# Recognition of LicT by an antibody Fv

The surface covered by this antibody lies on a PRD domain of LicT, a transcription antiterminator from Bacillus subtilis. It comprises two helix ends and the loops that follow them, one stretch rich in charged side chains and the other offering hydrophobic groups and exposed backbone.

Target sequence: NIINITKVMQEILSIVKYHFKIEFNEESLHYYRFVTHLKFFAQRLFNGTHMESQDDFLLDTVKEKYHRAYECTKKIQTYIEREYEHKLTSDELLYLTIHIERVVKQA

Starting Fv: VH: QITLKESGPTLVKPTQTLTLTCTVSGFDRDELSVNWIRQPPGKALEWLGVILIRGVKQYNAAFMSRLTITKDNSKNQVVLTMNNMDPVDTATYYCARFNESTSSLAWAYWGQGTLVTVSS VL: DIQMTQSPSSLSASVGDRVTITCKASQDVKKYLAWYQQKPGKAPKLLIYDASTRATGVPDRFSGSGYGTDFTFTISSLQPEDIATYFCQQGLYHPRTFGQGTKLEIK

In silico complex, binder last:
């Protein structure tokens, strides 16, 4: 399952690189945090589990504020749903969008 | 039009291995993913597992120790293997798949089902 | 595993009646709840997905509502061909789980 986790992480990183046409700064703290988040996301994906969600209001704010990052998150969502038959919760969409925004601004 | 059909019906003796084949037509092989679901007589449906488009397998933990799902893209077939069958495994077995065009992960396409009877 | 509990277990109604079936999930499944119709000896047929969206070709008399743990399925005007067992299914967590079903009969 480690191979599958790594593959999903690489696929998501590729979606981000292509969407923004960038190279990551792999020495940055934001990159480290993003990769760590992707690892836990992939683990939940293969376990069929999710982050516990308490409140959906923050996602609407983040959609507007970080529009390009959210559009990238939607591409990731479509990919994961098609390839892994796994739904993403609002909290998962929120945290992906925030992580993408931070890592892309440093690239 | 996507269609699915399970092999069978099948009679299996206790402790033997069940093998079922789901044949899929009207479908692009590169996007072949199939779920297996069973329904014991008079009881609720139970999800067994899935083989995903890229060959990744996910199993219901309750069956994981004796369940294998594989696919043969050249034949548009997905194969369920379940070891150590017991009379409680008697059920109708279905293969099923979601409708990609709706982005729904509910199963819009089902095979007709095949009865598997486990008795001595 | 998430338990899906349906009410009632069976019911009998007249043609033209409004029929309501409920489904309760033991955990929050967001909107990821489907309803199926199953006639004797036949495979299930998807009627409703994402709690309230009708599948293609499903008549308007079938509808669903709910979010989180409490879901409702309604047939607005019962027809003779609606004799079947109806059941719900959650699609958020593994394993996917199903309600025990509601047998619907016509008086």
């Amino acid at each position: 399952n480690i191979i599958n986790i790594t593959k999903v992480m690489q696929e998501i990183l590729s979606i981000v690189k292509y969407h923004f046409k960038i190279e990551f700064n792999e020495e940055s703290l934001h990159y480290y945090r993003f990769v760590t988040h992707l690892k836990f996301f992939a683990q939940r994906l293969f376990n069929g589990t999710h982050m516990e969600s308490q409140d959906d209001f923050l996602l609407d704010t983040v959609k507007e504020k970080y529009h390009r990052a959210y559009e990238c998150t939607k591409k990731i969502q479509t990919y994961i749903e098609r390839e892994y038959e796994h739904k993403l919760t609002s909290d998962e969409l929120l945290y992906l969008t925030i992580h993408i925004e931070r890592v892309v601004k440093q690239a | 039009q996507i269609t699915l059909k399970e092999s069978g019906p099948t009679l299996v003796k206790p402790t033997q291995t069940l093998t079922l084949t789901c044949t899929v037509s009207g479908f692009d092989r590169d996007e072949l993913s199939v779920n297996w679901i069973r329904q014991p007589p008079g009881k609720a449906l139970e999800w067994l597992g899935v083989i995903l488009i890229r060959g990744v397998k996910q199993y219901n933990a309750a069956f994981m120790s004796r369940l294998t799902i594989t696919k043969d893209n050249s034949k548009n077939q997905v194969v369920l293997t379940m070891n150590n069958m017991d009379p409680v495994d008697t059920a109708t077995y279905y293969c099923a798949r979601f409708n990609e065009s709706t982005s729904s992960l509910a199963w819009a396409y089902w095979g007709q089902g095949t009865l598997v009877t486990v008795s001595s | 595993d998430i338990q899906m509990t349906q009410s009632p277990s069976s019911l009998s109604a007249s043609v033209g009646d409004r029929v309501t079936i409920t489904c309760k999930a033991s955990q929050d499944v967001k909107k990821y709840l489907a309803w199926y119709q199953q006639k004797p000896g036949k495979a299930p047929k998807l009627l409703i997905y994402d709690a309230s969206t009708r599948a293609t070709g499903v008549p308007d008399r079938f509808s669903g509502s709910g979010y989180g743990t409490d879901f409702t399925f309604t047939i607005s005007s019962l027809q003779p061909e609606d004799i079947a067992t109806y059941f719900c299914q959650q699609g958020l967590y593994h394993p996917r789980t199903f309600g025990q079903g509601t047998k619907l009969e016509i008086k």

All structures and binding outcomes described here are computational estimates, and none has been measured. Numbering is sequential along each chain. Antibody residues are labelled heavy-chain or light-chain, and all others belong to LicT.

Initially, the heavy-chain loops cover the target from Arg82 to Lys87, while light-chain CDR3 lies along Gly48 to His50. Each mutant is compared with the parent sequence, the best design so far, and its mutations are carried forward only where stated.

## Mutant 1

Heavy-chain R54K replaces an arginine salt-bridged to Glu83. Light-chain Y93S and H94Y change residues lying against Thr49 and His50, and against Gly48, respectively. Predicted binding is about the same. The lysine pairs with Glu11 and hydrogen-bonds to Tyr79 but approaches the positive Lys7. The serine gives up packing, while the new tyrosine bonds to the Glu85 backbone, so gains and losses may cancel.

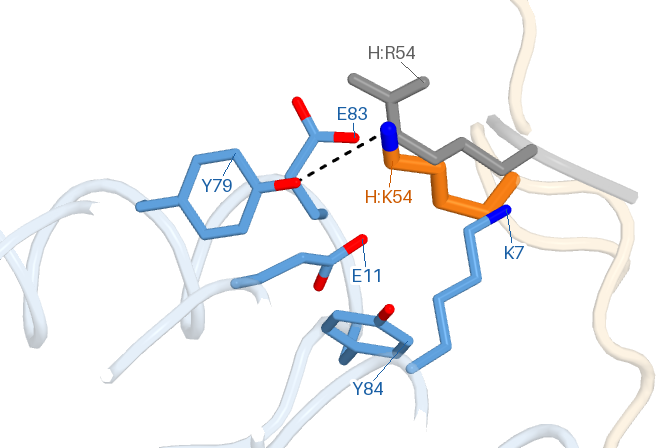
Heavy-chain R54K with Lys7, Glu11, Tyr79 and Glu83, showing the old side chain in gray, the new one in orange and target residues in blue. In every panel, a dashed line is a polar contact in that particular model; only those that persist from model to model count as bonds in the text.

## Mutant 2

Heavy-chain L52R changes a leucine resting on Tyr84 and Glu85, heavy-chain R54N the partner of Glu83, and light-chain L92Q a contact with His50. The combination is predicted to weaken binding greatly. No reliable complex emerges, so the cause is uncertain, although crowding near Glu85 is plausible.

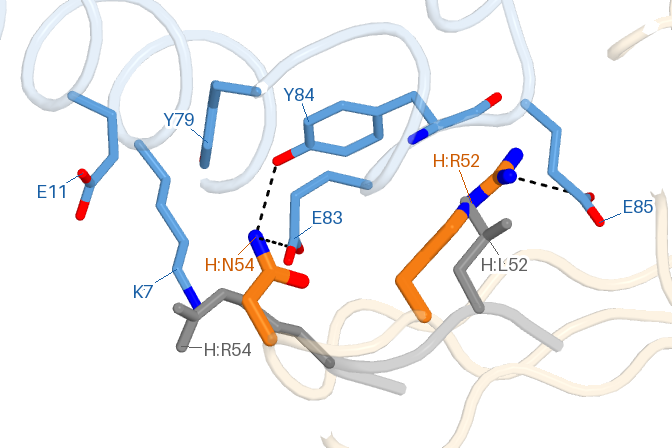
Heavy-chain R54N and L52R with target Glu83, Tyr84 and Glu85.

## Mutant 3

Heavy-chain N35L, V50Y and I53R replace, in turn, a hydrogen-bond partner of Glu85, a valine grazing that glutamate and an isoleucine against Arg82. This mutant severely underperforms in silico and cannot be placed confidently on the target. Leucine cannot supply the asparagine's hydrogen bond and tyrosine may be too bulky, but neither effect is isolated.

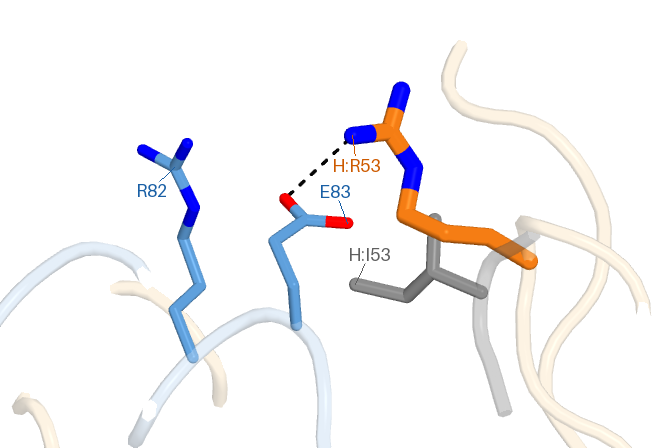
Heavy-chain I53R with target Arg82 and Glu83.

## Mutant 4

Heavy-chain I53R, at the Arg82 contact, now accompanies heavy-chain V50K, at the edge of Glu85. The modelled interface deteriorates slightly. The lysine forms a salt bridge with Glu85 and bonds to the backbone there and at Tyr84, while the arginine pairs with Glu83 but lies near Arg82. Repulsion and the cost of stripping water from charged groups may outweigh the new bonds.

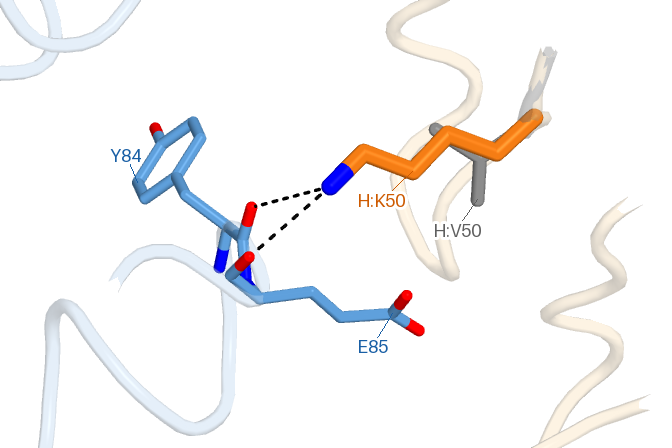
Heavy-chain V50K with target Tyr84 and Glu85.

## Mutant 5

Heavy-chain E31R reverses the charge of a residue with no lasting target contact, and light-chain H94F exchanges the ring lying on Gly48. The pair is predicted to strengthen binding, and both mutations enter the parent sequence. The new arginine takes over the Glu83 salt bridge from heavy-chain Arg54, which now rests against Tyr84. The phenylalanine preserves the packing and backbone hydrogen bond at Gly48. Either the rearranged charges or the less polar ring could be responsible.

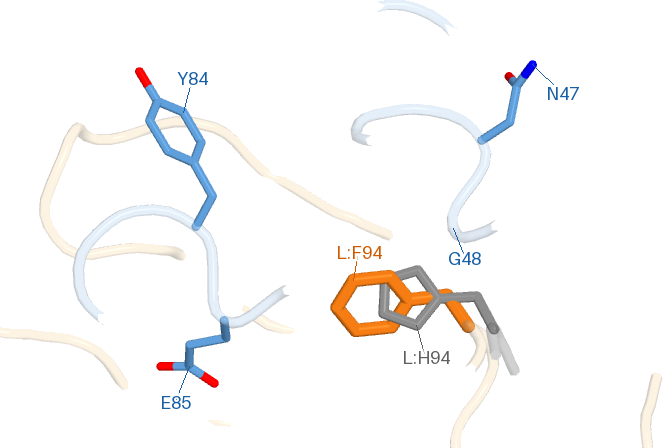
Light-chain H94F with target Asn47, Gly48, Tyr84 and Glu85.

## Mutant 6

Heavy-chain Q58W replaces a glutamine bonded to the Phe46 backbone, and light-chain F94N removes the ring over Gly48. The modelled interface holds level. Tryptophan lies against Leu45 and Phe46, perhaps compensating for the lost bond. Asparagine keeps the main-chain hydrogen bond to Gly48, which requires no ring.

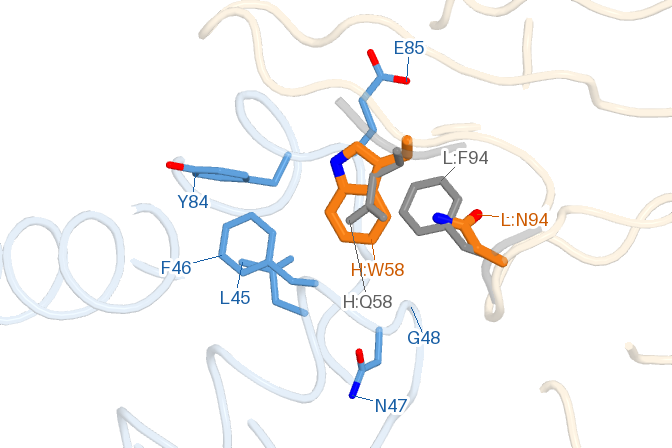
Heavy-chain Q58W and light-chain F94N with target Leu45, Phe46 and Gly48.

## Mutant 7

Heavy-chain S103E changes a serine whose backbone bonds to Lys87, and light-chain Y93Q a tyrosine covering Thr49 and His50. Predicted binding hardly moves. The glutamate keeps the backbone bond without adding a salt bridge. The glutamine makes only faint contact, a loss that new bonds elsewhere, including those to Asp56, may offset.

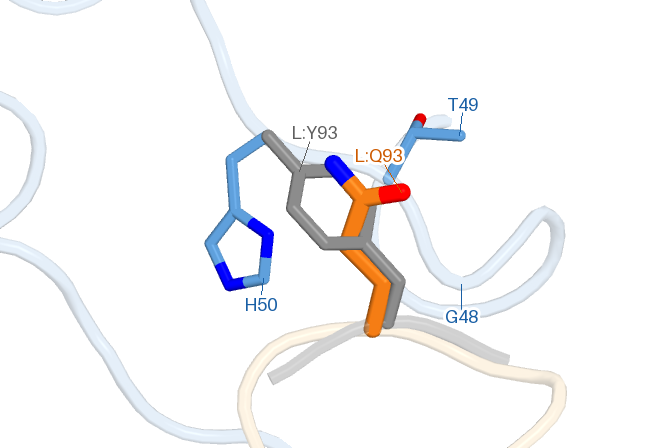
Light-chain Y93Q with target Gly48, Thr49 and His50.

## Mutant 8

Heavy-chain Q58H and light-chain F94Y alter the contacts with Phe46 and Gly48, respectively. In silico, the mutant roughly matches the parent sequence. Histidine still touches Phe46 but loses the hydrogen bond, whereas tyrosine retains the Gly48 contacts and adds a bond to the Glu85 backbone, apparently an even exchange.

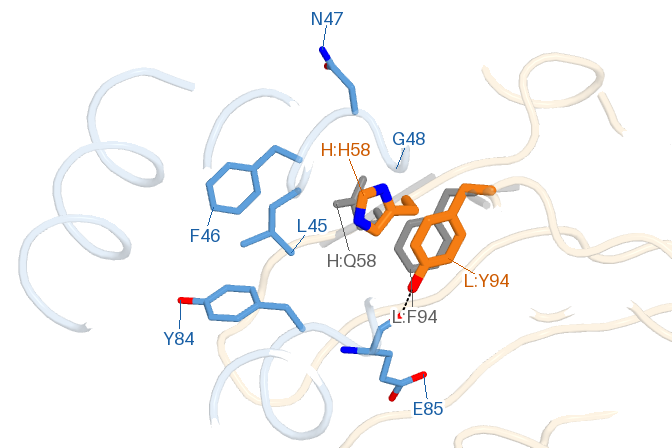
Light-chain F94Y and heavy-chain Q58H with target Phe46, Gly48 and Glu85.

## Mutant 9

Heavy-chain T102E replaces a threonine brushing Arg82, and light-chain R96N an arginine hydrogen-bonded to the Glu85 backbone. Together they are predicted to impair binding severely. Neither new residue holds a contact with the target. Asparagine is probably too short to reach Glu85, although the added negative charge may also contribute.

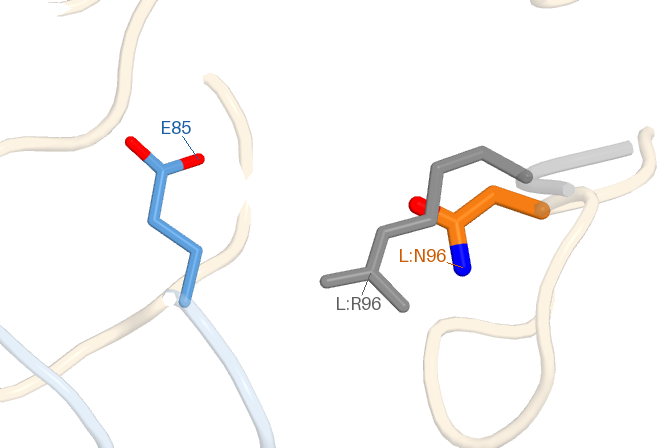
Light-chain R96N with target Glu85.

## Mutant 10

Heavy-chain V56Q changes a valine against Asn4 and Phe46, while light-chain L92T and Y93N change two residues that cover His50. The modelled interface deteriorates. Although the glutamine adds a hydrogen bond to Asn4 and reaches Tyr84, both smaller light-chain residues merely skim the target. Loss of packing and of the hydrogen bond at His50 is a likely cause.

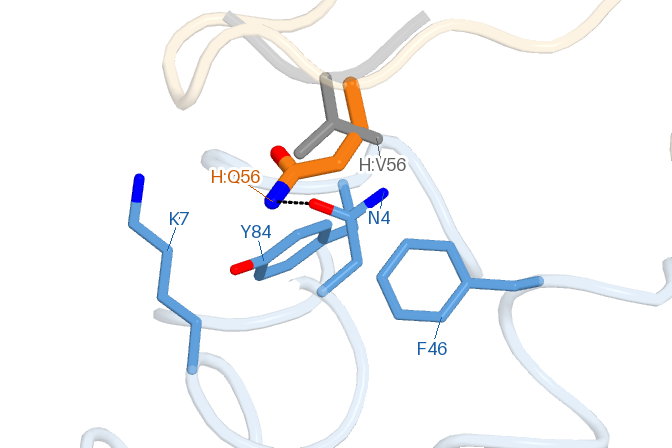
Heavy-chain V56Q with target Asn4, Phe46 and Tyr84.

## Mutant 11

Heavy-chain V34A alters a residue without stable target contact, heavy-chain L52P the leucine on Tyr84 and Glu85, and light-chain K30N a lysine bonded to Ser53. This set is predicted to improve binding and is carried forward. Proline keeps the leucine's partners, and the neighbouring heavy-chain Ile53 and Arg54 gain backbone-to-backbone hydrogen bonds with Glu83. The asparagine only grazes Asp56 and Ser90. A compact residue may let heavy-chain CDR2 settle closer to the helix end, though the three mutations are not tested separately.

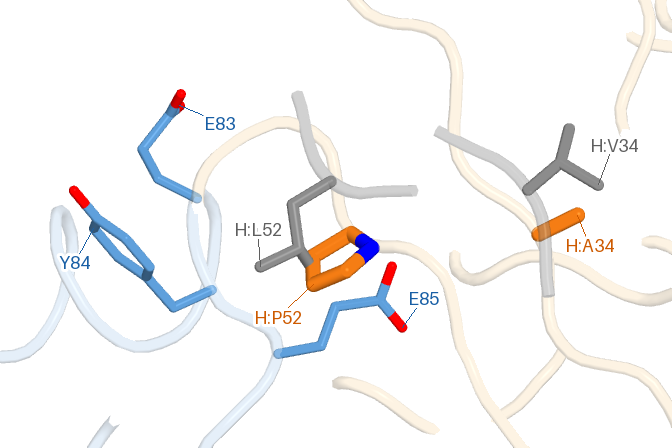
Heavy-chain L52P and V34A with target Glu83, Tyr84 and Glu85.

## Mutant 12

Light-chain N30L replaces the asparagine near Asp56 and Ser90, and light-chain F94S removes a ring now touching Gly48 and His86. The mutant underperforms in silico. Both new side chains make only glancing contact, and hydrogen bonds to the backbones of Leu45, Phe46 and Glu83 disappear. The ring may help seat the adjacent heavy-chain loop in this parent sequence, although asparagine is tolerated in its place in mutant 6.

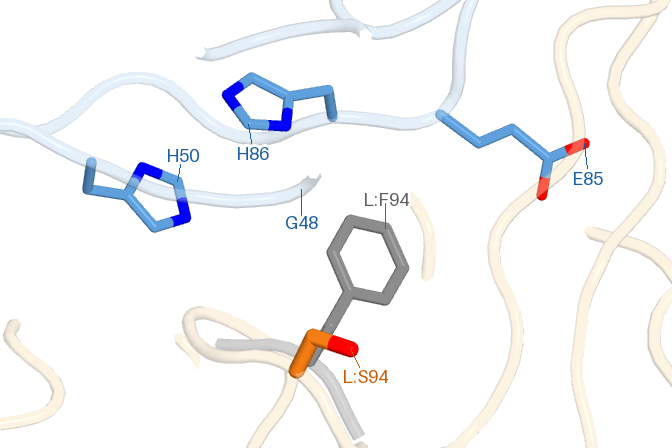
Light-chain F94S with target Gly48 and His86.

## Mutant 13

Light-chain Q27D and G91E introduce acids, the first at a site with no persistent contact and the second at a glycine just within reach of Lys87. No appreciable change in binding is predicted. The aspartate stays off the target and the glutamate forms no salt bridge with Lys87, suggesting that a nearby opposite charge is not enough.

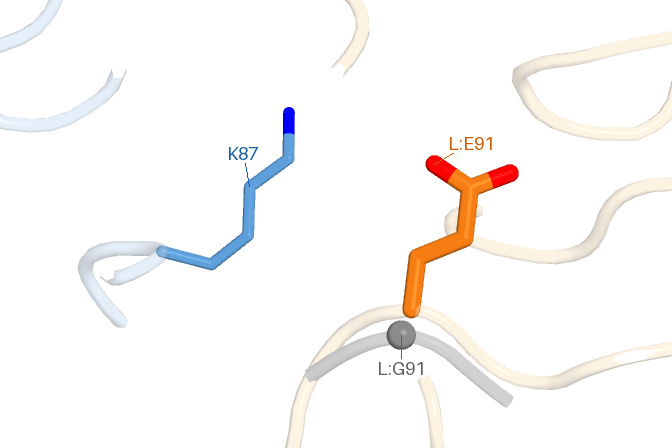
Light-chain G91E with target Lys87.

## Mutant 14

Heavy-chain P52H, I53Y and F98R change the proline on Tyr84 and Glu85, the isoleucine on Glu83, and the phenylalanine against Arg82 and Glu85. Predicted binding weakens sharply, and the model settles on no dependable arrangement. Larger CDR2 residues could crowd the helix end, and the arginine could repel Arg82, but both ideas are conjecture.

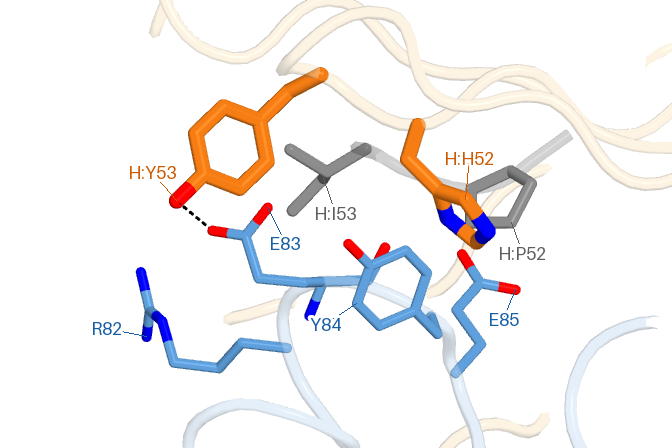
Heavy-chain P52H and I53Y with target Arg82 through Glu85.

## Mutant 15

Heavy-chain P52A trims the residue on Tyr84 and Glu85, while light-chain G91Y puts a ring on the glycine near Lys87. The modelled interface improves slightly, making this the parent sequence. Alanine retains both contacts, the tyrosine lies against Lys87, and heavy-chain Leu105 regains His86. An aromatic face suits the long hydrocarbon stem of lysine, which may explain the gain, though the alanine could share the credit.

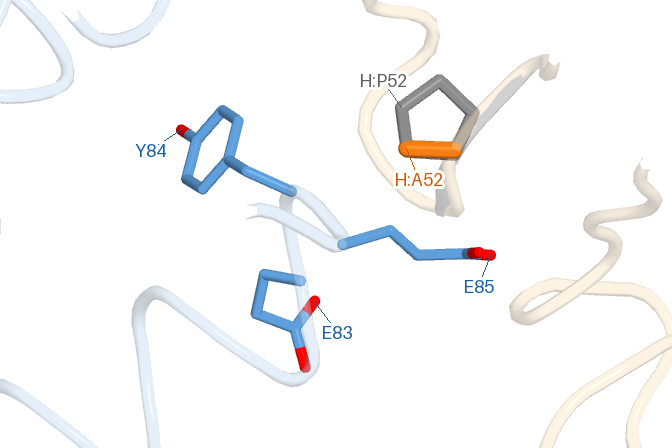
Heavy-chain P52A with target Glu83, Tyr84 and Glu85.

## Mutant 16

Heavy-chain R31E reverses a charge paired with Glu83 and close to Arg82. With it come heavy-chain S33T, at a hydrogen bond to Glu85, and light-chain F94Y, over Gly48 and His86. The computed outcome is essentially unchanged. The glutamate pairs with Arg82, threonine keeps the hydrogen bond, and tyrosine reaches the Glu85 backbone. The target's adjacent opposite charges seem able to accommodate either sign here.

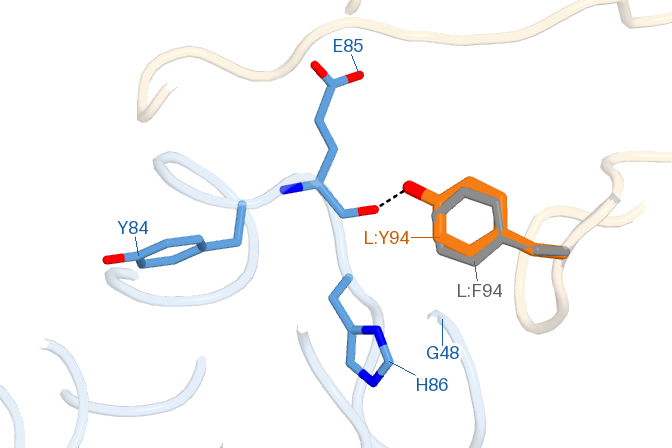
Light-chain F94Y with target Gly48, Glu85 and His86.

## Mutant 17

Heavy-chain V56I enlarges a valine on Phe46 and Tyr84, and heavy-chain L105Y replaces a leucine spanning Glu85, His86 and Lys87. These mutations are predicted to weaken binding. Isoleucine keeps its partners and adds Leu45, but tyrosine trades Glu85 and His86 for Glu81 and Arg82. A poorer fit of the ring against the target loop is the likelier cause.

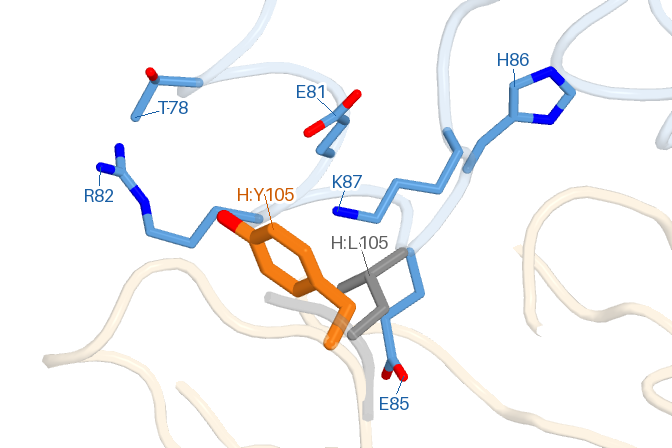
Heavy-chain L105Y with target Glu81, Arg82, Glu85, His86 and Lys87.

## Mutant 18

Heavy-chain R31K exchanges the cation paired with Glu83, and heavy-chain I51K replaces an isoleucine marginally touching Glu85. Mutant and parent sequence perform alike in silico. The first lysine preserves the salt bridge and the second makes no lasting contact, which probably leaves the interface much as it is.

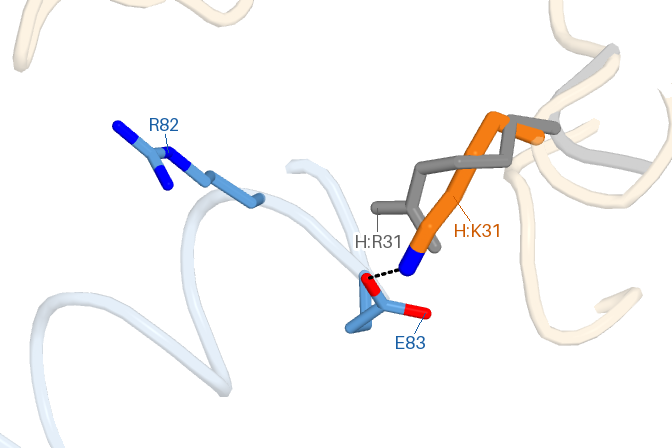
Heavy-chain R31K with target Arg82 and Glu83.

## Mutant 19

Heavy-chain A52K lengthens the residue on Tyr84 and Glu85, heavy-chain R54D replaces an arginine engaging Tyr79, Glu83 and Tyr84, and heavy-chain F98H alters the ring against Arg82 and Glu85. The modelled interface deteriorates greatly. Lysine bonds to the Tyr84 backbone, but aspartate scarcely reaches the target and histidine loses Arg82. The main-chain bonds to Glu83 vanish, as does the bond from heavy-chain Asn35 to Glu85. Added bulk and an acid facing Glu83 may together displace the loop.

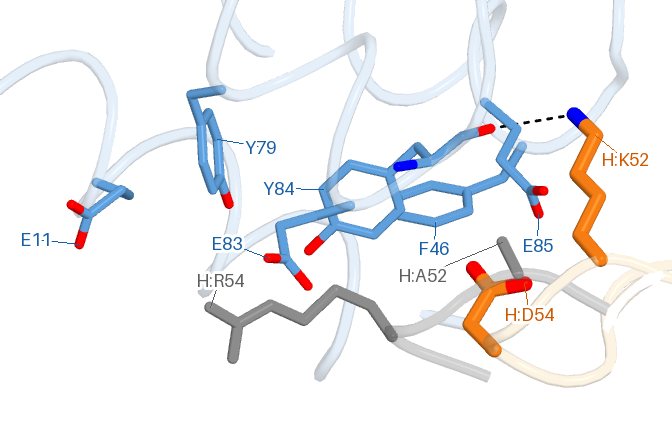
Heavy-chain R54D and A52K with target Tyr79, Glu83, Tyr84 and Glu85.

## What the LicT surface favors

The best design overall is mutant 15, which is predicted to bind far better than the starting Fv. It carries heavy-chain E31R, V34A and L52A with light-chain K30N, G91Y and H94F.

Final Fv: VH: QITLKESGPTLVKPTQTLTLTCTVSGFDRDRLSANWIRQPPGKALEWLGVIAIRGVKQYNAAFMSRLTITKDNSKNQVVLTMNNMDPVDTATYYCARFNESTSSLAWAYWGQGTLVTVSS VL: DIQMTQSPSSLSASVGDRVTITCKASQDVNKYLAWYQQKPGKAPKLLIYDASTRATGVPDRFSGSGYGTDFTFTISSLQPEDIATYFCQQYLYFPRTFGQGTKLEIK

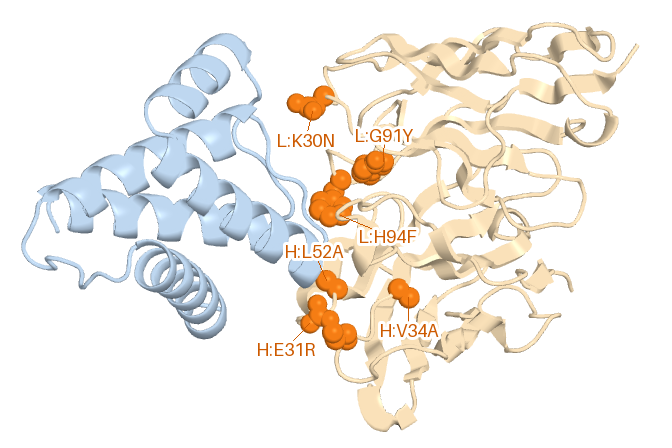
The final complex, with LicT in pale blue, the Fv in pale orange and side chains that differ from the start as orange spheres.

The predictions favor a binder organized around target Glu85, with hydrogen bonds from small polar residues at heavy-chain 33 and 35 and from the long light-chain Arg96. Heavy-chain Phe98 and Leu105 supply the surrounding hydrophobic packing. A compact alanine or proline at heavy-chain 52 accompanies backbone pairing with Glu83, a residue also engaged by arginines at heavy-chain 31 and 54, although heavy-chain 31 can tolerate either charge.

On the flanks, the models favor aromatic residues at light-chain 91, 93 and 94, against Lys87, His50 and Gly48, while heavy-chain 58 accepts several side chains beside Phe46. Because the mutations come in groups, the cautions are inferences: the predictions disfavor bulky or basic residues at heavy-chain 52, an acid at heavy-chain 54, tyrosine at heavy-chain 105, shrinking light-chain 92 and 93 together, and removing hydrogen-bond partners of Glu85.